# An antibody Fv against a bacteriocin immunity protein

The starting design is an antibody Fv that sits across a loop and the neighbouring helices of its target, a bacteriocin immunity protein.

Target sequence: MRKLNWFSGGTERSDQAETIIHDLLNQLPSELRTAPLQKVLTSYLKELERKDTSVPLILSRMNLDIAKTIRNNKINLTEFQSQKLKELTNLSSIRYGY

Starting design: VH: QVQLQESGPGLVKPSETLSLTCTVSGFSVSSYYLHWVRQAPGKGLEWLGVILSSGSTFYNTPFTSRLTISVDTSKNQFSLKLSSVTAADTAVYYCARMGSSGLSHWGQGTLVTVSS VL: EIVLTQSPDFQSVTPKEKVTITCRASQSIGISLHWYQQKPDQSPKLLIKHAFVQMSGIPSRFSGSGSGTDFTLTINSLEAEDAATYYCQQTKSSPSTFGQGTKLEIK

Here is the predicted structure of the unmutated complex.
């Protein structure tokens, strides 16, 4: 039986980012070491819906905060988490090689 | 501006096929997950199914043998066909677009009455 | 299939009071829970997605909380226009399901 992954198939960058963050939050364990990452992801999920600043600026800042949080808390990522964070990075990056 | 609008016959005879079309604007039907939801008079919301951007469909269990959701990209429309209807299928039918996990945009709904 | 059970079914509330509506899932759904408001003869309106994310344009008095199996919609200072039926919906797994609804009336 096919498994449905509930996400938006749309082209809007904010919707794509929110979907990836949602998937990450559903898969992060409730542990002391990952709690700071959960808080960062939660904060950006709310900000992406509000759009207080432009979406590219939100995504750029989010990528930096995620990387800092992983490093500072020595978080070991699962393969799933690593892939999802790579997807987020790809959404937030200025296209290299252009 | 994102908009969805249901259209189709408001009266369908028992045993026939209920057929509805959702016409969308402000986005491409091929780019979003598109849902049908219904509500019998005085009752709650019932999820019928979804068509993914890939064209794949998932239907609610009671409807798997009777329900077809399809898309027409050239007209920017998606549709619902529900076969072998009975009075229990009388409801307001909504089309909706899925945002990031929620149904963020809905049509106005159309009442379909199943009666002889 | 994941069953969502809302509480209460009906509530009569005085304006300016705090209102709490709960939604309980029959199994864990993470944060894949959304809240809708439906006024008579209108389409549902998405208020809160991802359990706690308020949609743009929704008054700040509406908030959501919870994860896993227990979820809450809160209206911090009820307004007369908030009289409506409220539904929760899970999108964790197919088929998607809605709670049975909670009708709020103004005293």
């Amino acid at each position: 039986m096919r498994k449905l992954n509930w996400f938006s198939g749309g082209t809007e960058r904010s919707d794509q980012a929110e979907t990836i963050i949602h998937d990450l939050l559903n898969q992060l364990p409730s542990e002391l070491r990952t709690a700071p990452l959960q808080k960062v992801l939660t904060s950006y999920l709310k900000e992406l819906e509000r759009k207080d600043t432009s979406v590219p600026l939100i995504l750029s800042r989010m990528n930096l905060d995620i990387a800092k949080t992983i490093r500072n808390n020595k978080i070991n990522l699962t393969e799933f988490q690593s892939q999802k964070l790579k997807e987020l990075t790809n959404l937030s990056s200025i296209r290299y090689g252009y | 501006q994102v908009q969805l609008q249901e259209s189709g016959p408001g009266l369908v005879k028992p045993s026939e096929t209920l057929s509805l079309t959702c016409t969308v604007s402000g986005f491409s039907v091929s780019s979003y997950y598109l849902h049908w939801v219904r509500q019998a008079p005085g009752k709650g919301l019932e999820w019928l199914g979804v068509i993914l951007s890939s064209g794949s469909t998932f239907y609610n269990t009671p409807f798997t043998s009777r329900l077809t959701i399809s898309v027409d990209t050239s007209k920017n429309q998606f549709s619902l066909k529900l076969s072998s209807v009975t009075a229990a299928d009388t409801a307001v039918y909504y089309c909706a677009r899925m945002g990031s996990s929620g149904l963020s945009h809905w049509g106005q709904g159309t009442l379909v009455t199943v009666s002889s | 299939e994941i069953v969502l059970t809302q509480s209460p079914d009906f509530q009569s509330v005085t304006p300016k009071e705090k209102v709490t509506i709960t939604c309980r899932a029959s199994q864990s759904i993470g944060i894949s829970l959304h809240w809708y408001q439906q006024k008579p003869d209108q389409s549902p309106k998405l208020l809160i997605k991802h359990a706690f994310v308020q949609m743009s344009g929704i008054p700040s008095r509406f908030s959501g909380s919870g994860s896993g199996t227990d979820f809450t919609l809160t209206i911090n200072s009820l307004e007369a226009e908030d009289a409506a039926t409220y539904y929760c919906q899970q999108t964790k797994s197919s088929p998607s399901t809605f709670g049975q609804g909670t009708k709020l009336e103004i005293k």

HC and LC denote the binder's heavy and light chains, each numbered sequentially. HC covers most of the target's N-terminal loop, whose Trp6 lodges between the two chains. LC lies across the helices, from target His22 and Asn26 to Leu45 and Glu49. All structures are computed, and each effect comes from comparing predicted interfaces, with nothing measured.

## The heavy-chain loops

The first variant, HC L52F+G99P+S100E, is predicted to destabilize the complex greatly. Originally, HC Leu52 rests on target Leu4, HC Gly99 grazes target Ser8, and HC Ser100 meets target Asp15 and Glu18. The variant has no reliable pose. Glutamate may be repelled by those acids, but its effect is not isolated.

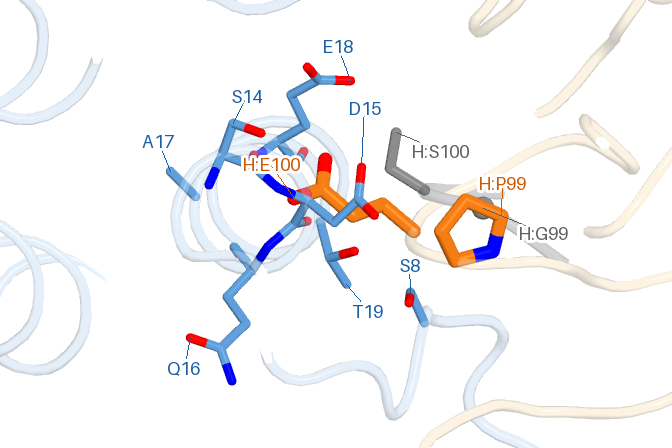
HC S100E and G99P, overlaid on the earlier pose near target Asp15 and Glu18, with old side chains gray, new ones orange and target residues blue. The close-ups each come from a single predicted structure, whose polar contacts are dashed; the description keeps to bonds found in a majority of the models.

HC F58N leaves predicted stability about the same and is not kept. The CDR-H2 phenylalanine lies along target Arg2, Lys3 and Leu4, whereas asparagine finds no steady partner, and the HC Thr57 backbone loses its hydrogen bond to target Arg2. These contacts apparently contribute little.

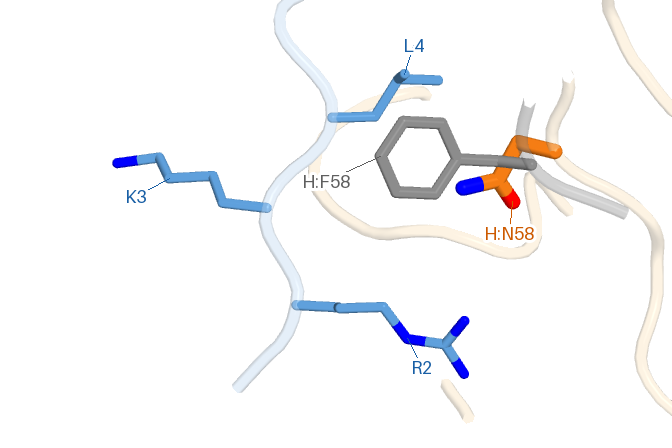
HC F58N beside target Arg2, Lys3 and Leu4.

With HC S100Y, strong destabilization is predicted. The CDR-H3 serine hydrogen-bonds to target Glu18, while the tyrosine variant cannot be placed with confidence. The ring is probably too large for the space beside the helix.

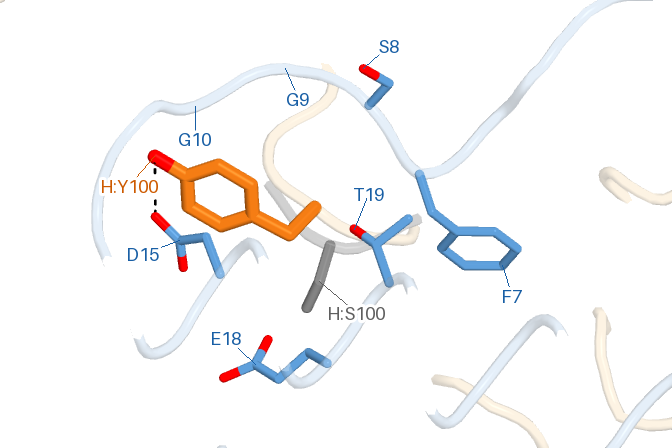
HC S100Y near target Asp15, Glu18 and Thr19.

HC Y32L is predicted to destabilize the complex severely. The CDR-H1 tyrosine lies against target Gly10, and with leucine the pose is uncertain. Glycine leaves the backbone exposed, which may suit a flat ring better than a branched chain.

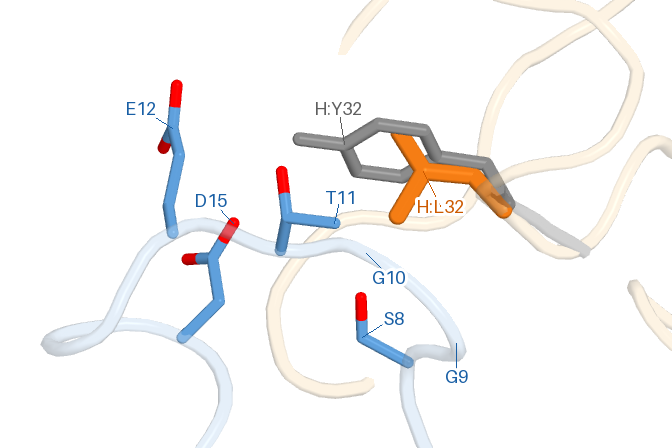
HC Y32L, overlaid on the earlier pose near target Gly10 and Glu12.

## Around target His22

For LC I31A, the prediction is a large destabilization. The CDR-L1 isoleucine covers target His22 and Leu25 while its backbone hydrogen-bonds to target Asn26. Alanine yields no dependable pose, plausibly because a methyl group cannot supply the same nonpolar contact.

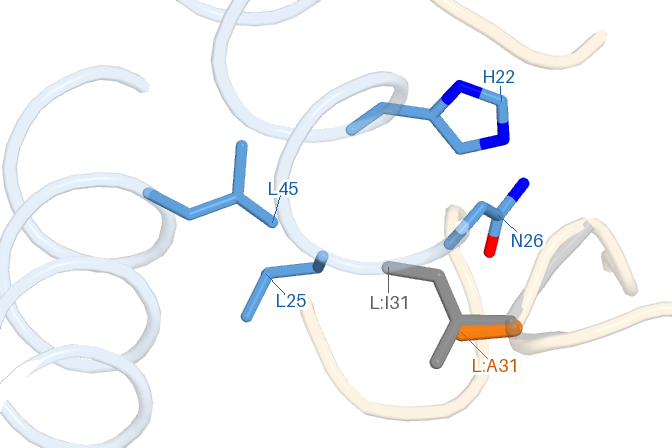
LC I31A, overlaid on the earlier pose near target His22, Leu25 and Asn26.

HC S101R is predicted to stabilize the complex, and replaces the start as the running best. The CDR-H3 serine only brushes target Trp6 and His22. Arginine presses against both, hydrogen-bonds to the histidine and forms a salt bridge with target Asp23, so its reach and charge probably explain the gain. Next door, HC Ser100 shifts its hydrogen bonding from target Glu18 to Thr19.

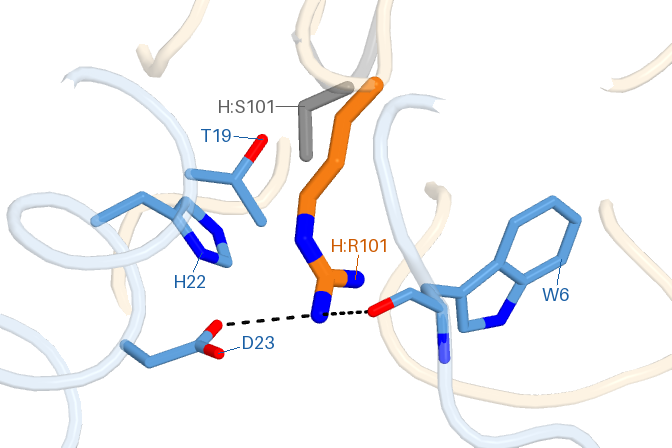
HC S101R among target Trp6, Thr19, His22 and Asp23.

Combining HC S100R+R101I with LC V53Y is predicted to destabilize the complex sharply. Isoleucine cannot keep the salt bridge to target Asp23, arginine adds bulk beside target Thr19, and tyrosine replaces a valine seated on target Leu45, Lys46 and Glu49. No trustworthy pose emerges, and the effects cannot be separated.

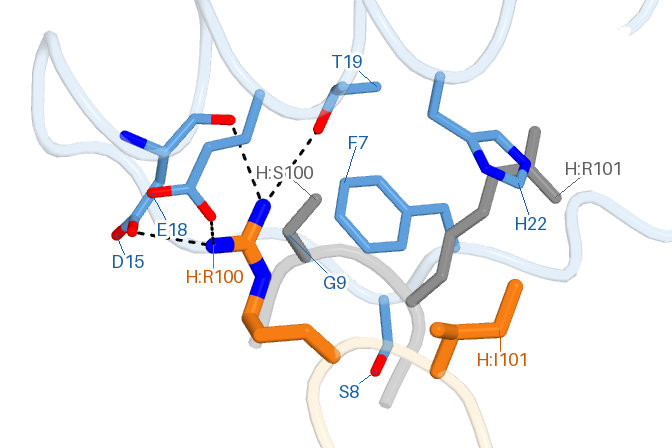
HC S100R and R101I near target Glu18, Thr19 and His22.

## The target's aromatic loop and the adjoining helix

HC F58N, now made alongside HC Arg101, is predicted to stabilize the complex and joins the running best. Phenylalanine contacts target Arg2 through Leu4, but asparagine meets target Trp6. Target Phe7 settles against HC His35 and Trp47, where the tryptophan sits in the starting design, and HC Tyr32 gains a hydrogen bond to target Glu12. Backbone hydrogen bonds from HC Ser31 and Thr57 are lost. The loop seems to reseat itself, and since the same mutation is neutral in the start, the benefit appears to depend on the arginine.

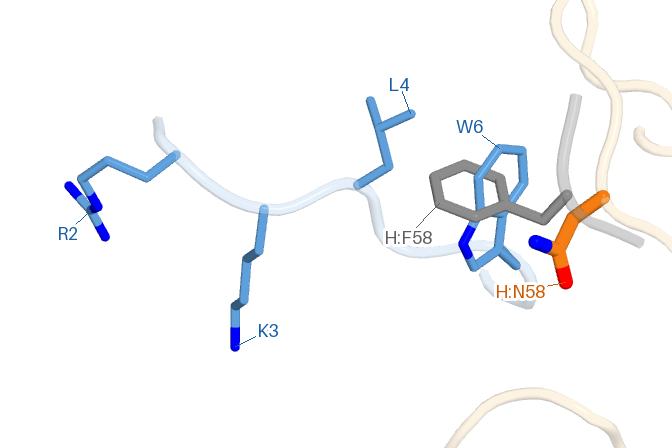
HC F58N with target Arg2, Lys3, Leu4 and Trp6.

A large destabilization is predicted for LC I31K. Isoleucine rests on target His22 and Leu25, whereas lysine leaves the pose unresolved. Together with the alanine result, this suggests that the site needs nonpolar bulk, which a flexible, charged chain supplies poorly.

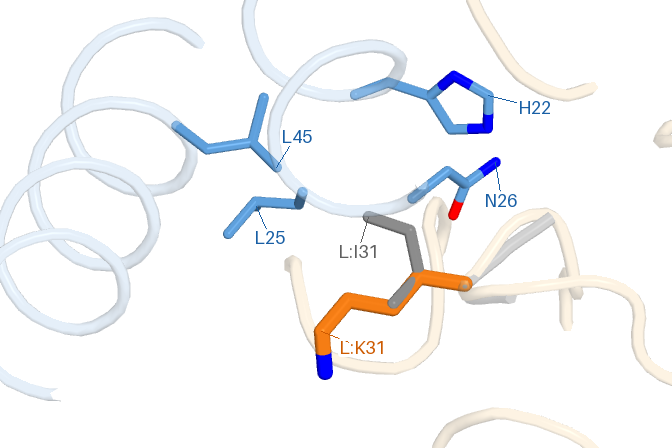
LC I31K, overlaid on the earlier pose near target His22 and Leu25.

HC Y33Q+S56M+M98Y is predicted to destabilize the complex greatly. In the running best, HC Tyr33 spans target Trp6 through Gly9, HC Ser56 touches target Trp6, and HC Met98 touches target Phe7. The variant's placement is uncertain. Losing an aromatic platform or crowding the target's rings could each be responsible.

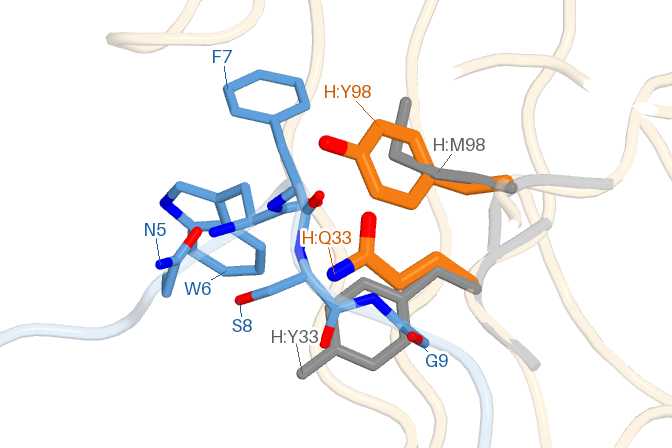
HC Y33Q and M98Y, overlaid on the earlier pose near target Trp6 and Phe7.

Under LC S94P, the complex is predicted to be strongly destabilized. The CDR-L3 serine contacts target Phe7, and proline reaches target Trp6 as well. However, HC His35 and Trp47 lose target Phe7, and HC Tyr32 loses its bond to target Glu12. Proline may gain local contact at the cost of unseating the loop.

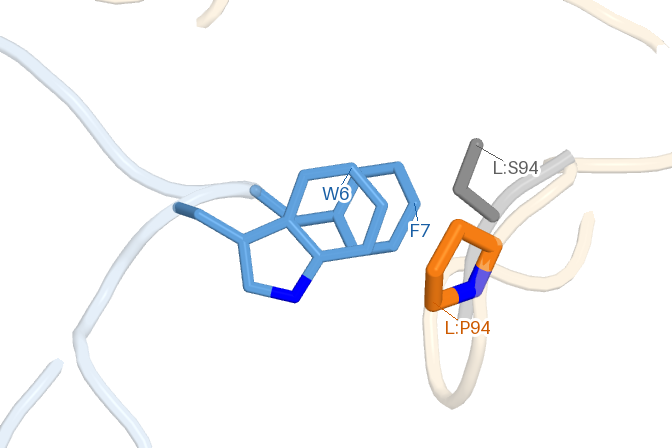
LC S94P beside target Trp6 and Phe7.

## The helix from target Asp15 to Asn26

HC S31Q+T57L+S100H brings a severe predicted destabilization. HC Ser31 and Thr57 only skim the target loop, while HC Ser100 lies against target Asp15 and hydrogen-bonds to target Thr19. The variant has no well-defined pose. Histidine may crowd the helix, as proposed for tyrosine, although the other mutations could contribute.

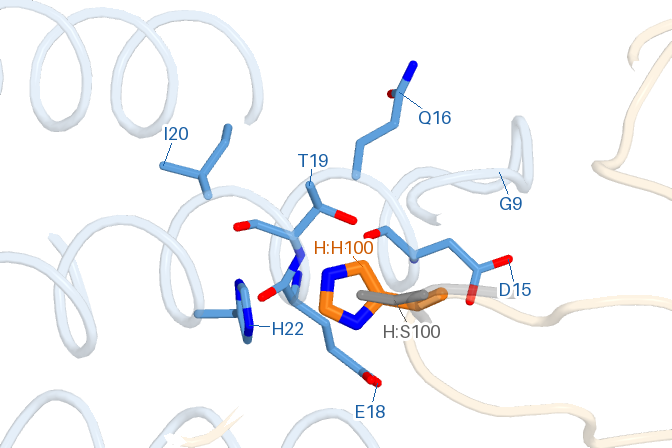
HC S100H, overlaid on the earlier pose near target Asp15, Glu18 and Thr19.

HC S53N+G99S+S100A is predicted to stabilize the complex, and all three mutations pass into the running best. HC Ser99 hydrogen-bonds to target Asp15, which glycine only grazes. HC Ala100 gives up the bonds to target Thr19 but fits against target Asp15 and Glu18. HC Asn53 just reaches target Thr11, where serine has no steady contact. The new hydrogen bond is a plausible contributor, but no variant isolates it.

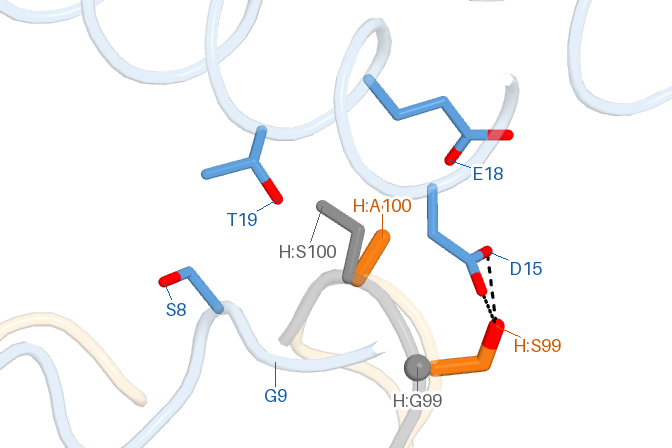
HC S100A and G99S near target Asp15, Glu18 and Thr19.

LC S32V is predicted to destabilize the complex markedly. The CDR-L1 serine hydrogen-bonds to target His22 and Asn26. Valine gives no reliable pose, probably because it lacks the hydroxyl and brings a nonpolar branch into a polar site.

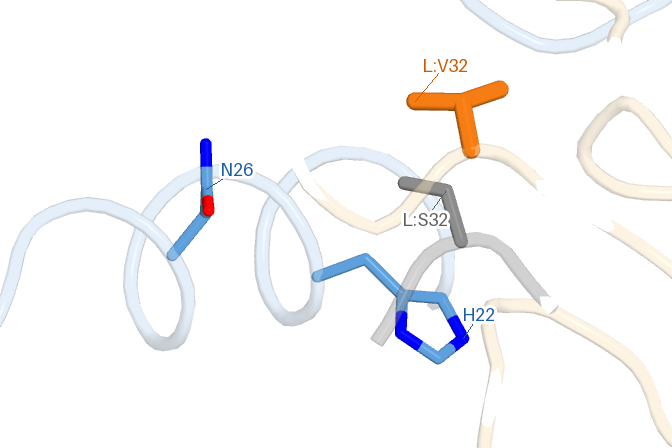
LC S32V beside target His22 and Asn26.

For HC R101G with LC I31L+S93N, the predicted destabilization is large. HC Arg101 by now engages target Asn5, Phe7, His22 and Asp23, LC Ile31 covers target His22 and Leu25, and LC Ser93 brushes target Phe7. The variant cannot be positioned confidently. Removing arginine is a likely cost, but the LC mutations may share in the effect.

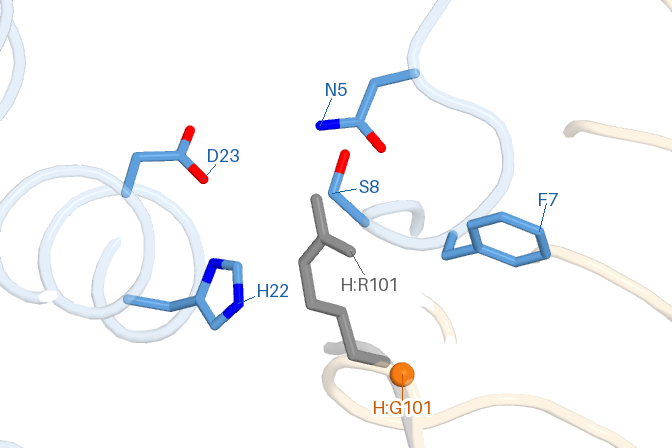
HC R101G, overlaid on the earlier pose near target Phe7, His22 and Asp23.

## CDR-H2 at target Trp6

HC L52T is predicted neither to stabilize nor to destabilize the complex appreciably, and is not kept. Leucine and threonine both contact target Trp6, suggesting some tolerance here. Elsewhere, HC Met98 gains contact with target Ser8 as HC Tyr33 loses target Gly9.

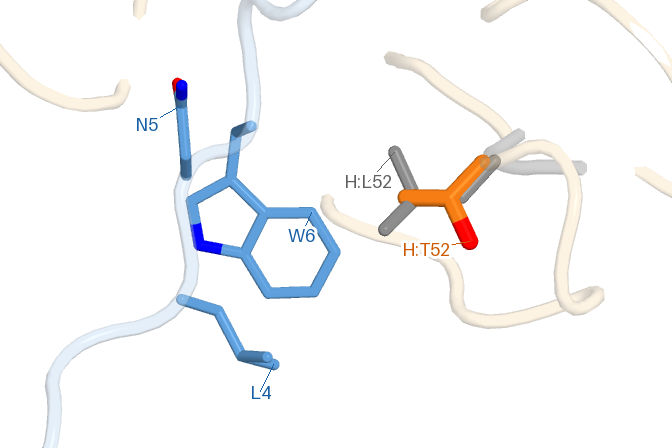
HC L52T near target Leu4, Asn5 and Trp6.

## The whole interface

The best design overall carries HC S53N+F58N+G99S+S100A+S101R and is predicted to form a far more stable complex than the start.

Final design: VH: QVQLQESGPGLVKPSETLSLTCTVSGFSVSSYYLHWVRQAPGKGLEWLGVILNSGSTNYNTPFTSRLTISVDTSKNQFSLKLSSVTAADTAVYYCARMSARGLSHWGQGTLVTVSS VL: EIVLTQSPDFQSVTPKEKVTITCRASQSIGISLHWYQQKPDQSPKLLIKHAFVQMSGIPSRFSGSGSGTDFTLTINSLEAEDAATYYCQQTKSSPSTFGQGTKLEIK

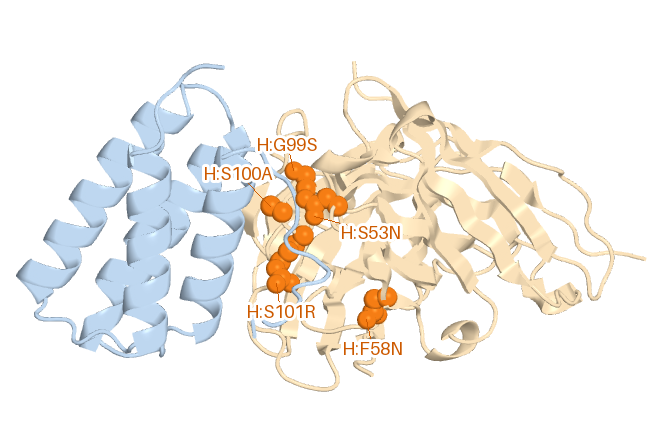
The final complex, with the target pale blue, the binder pale orange and side chains that differ from the start as orange spheres.

Along the target's Asp15 to Asp23 stretch, the predictions favor arginine at HC 101 and a small residue at HC 100, with alanine there accompanied by a hydrogen-bonding serine at HC 99. Around target His22, Leu25 and Asn26, they favor nonpolar isoleucine at LC 31 beside a small hydroxyl side chain at LC 32. At the target loop, they favor an aromatic ring at HC 32 and, once the arginine is present, asparagine at HC 58, with target Phe7 seated between the chains. They argue against bulk at HC 100, leucine at HC 32, alanine or lysine at LC 31, valine at LC 32 and proline at LC 94.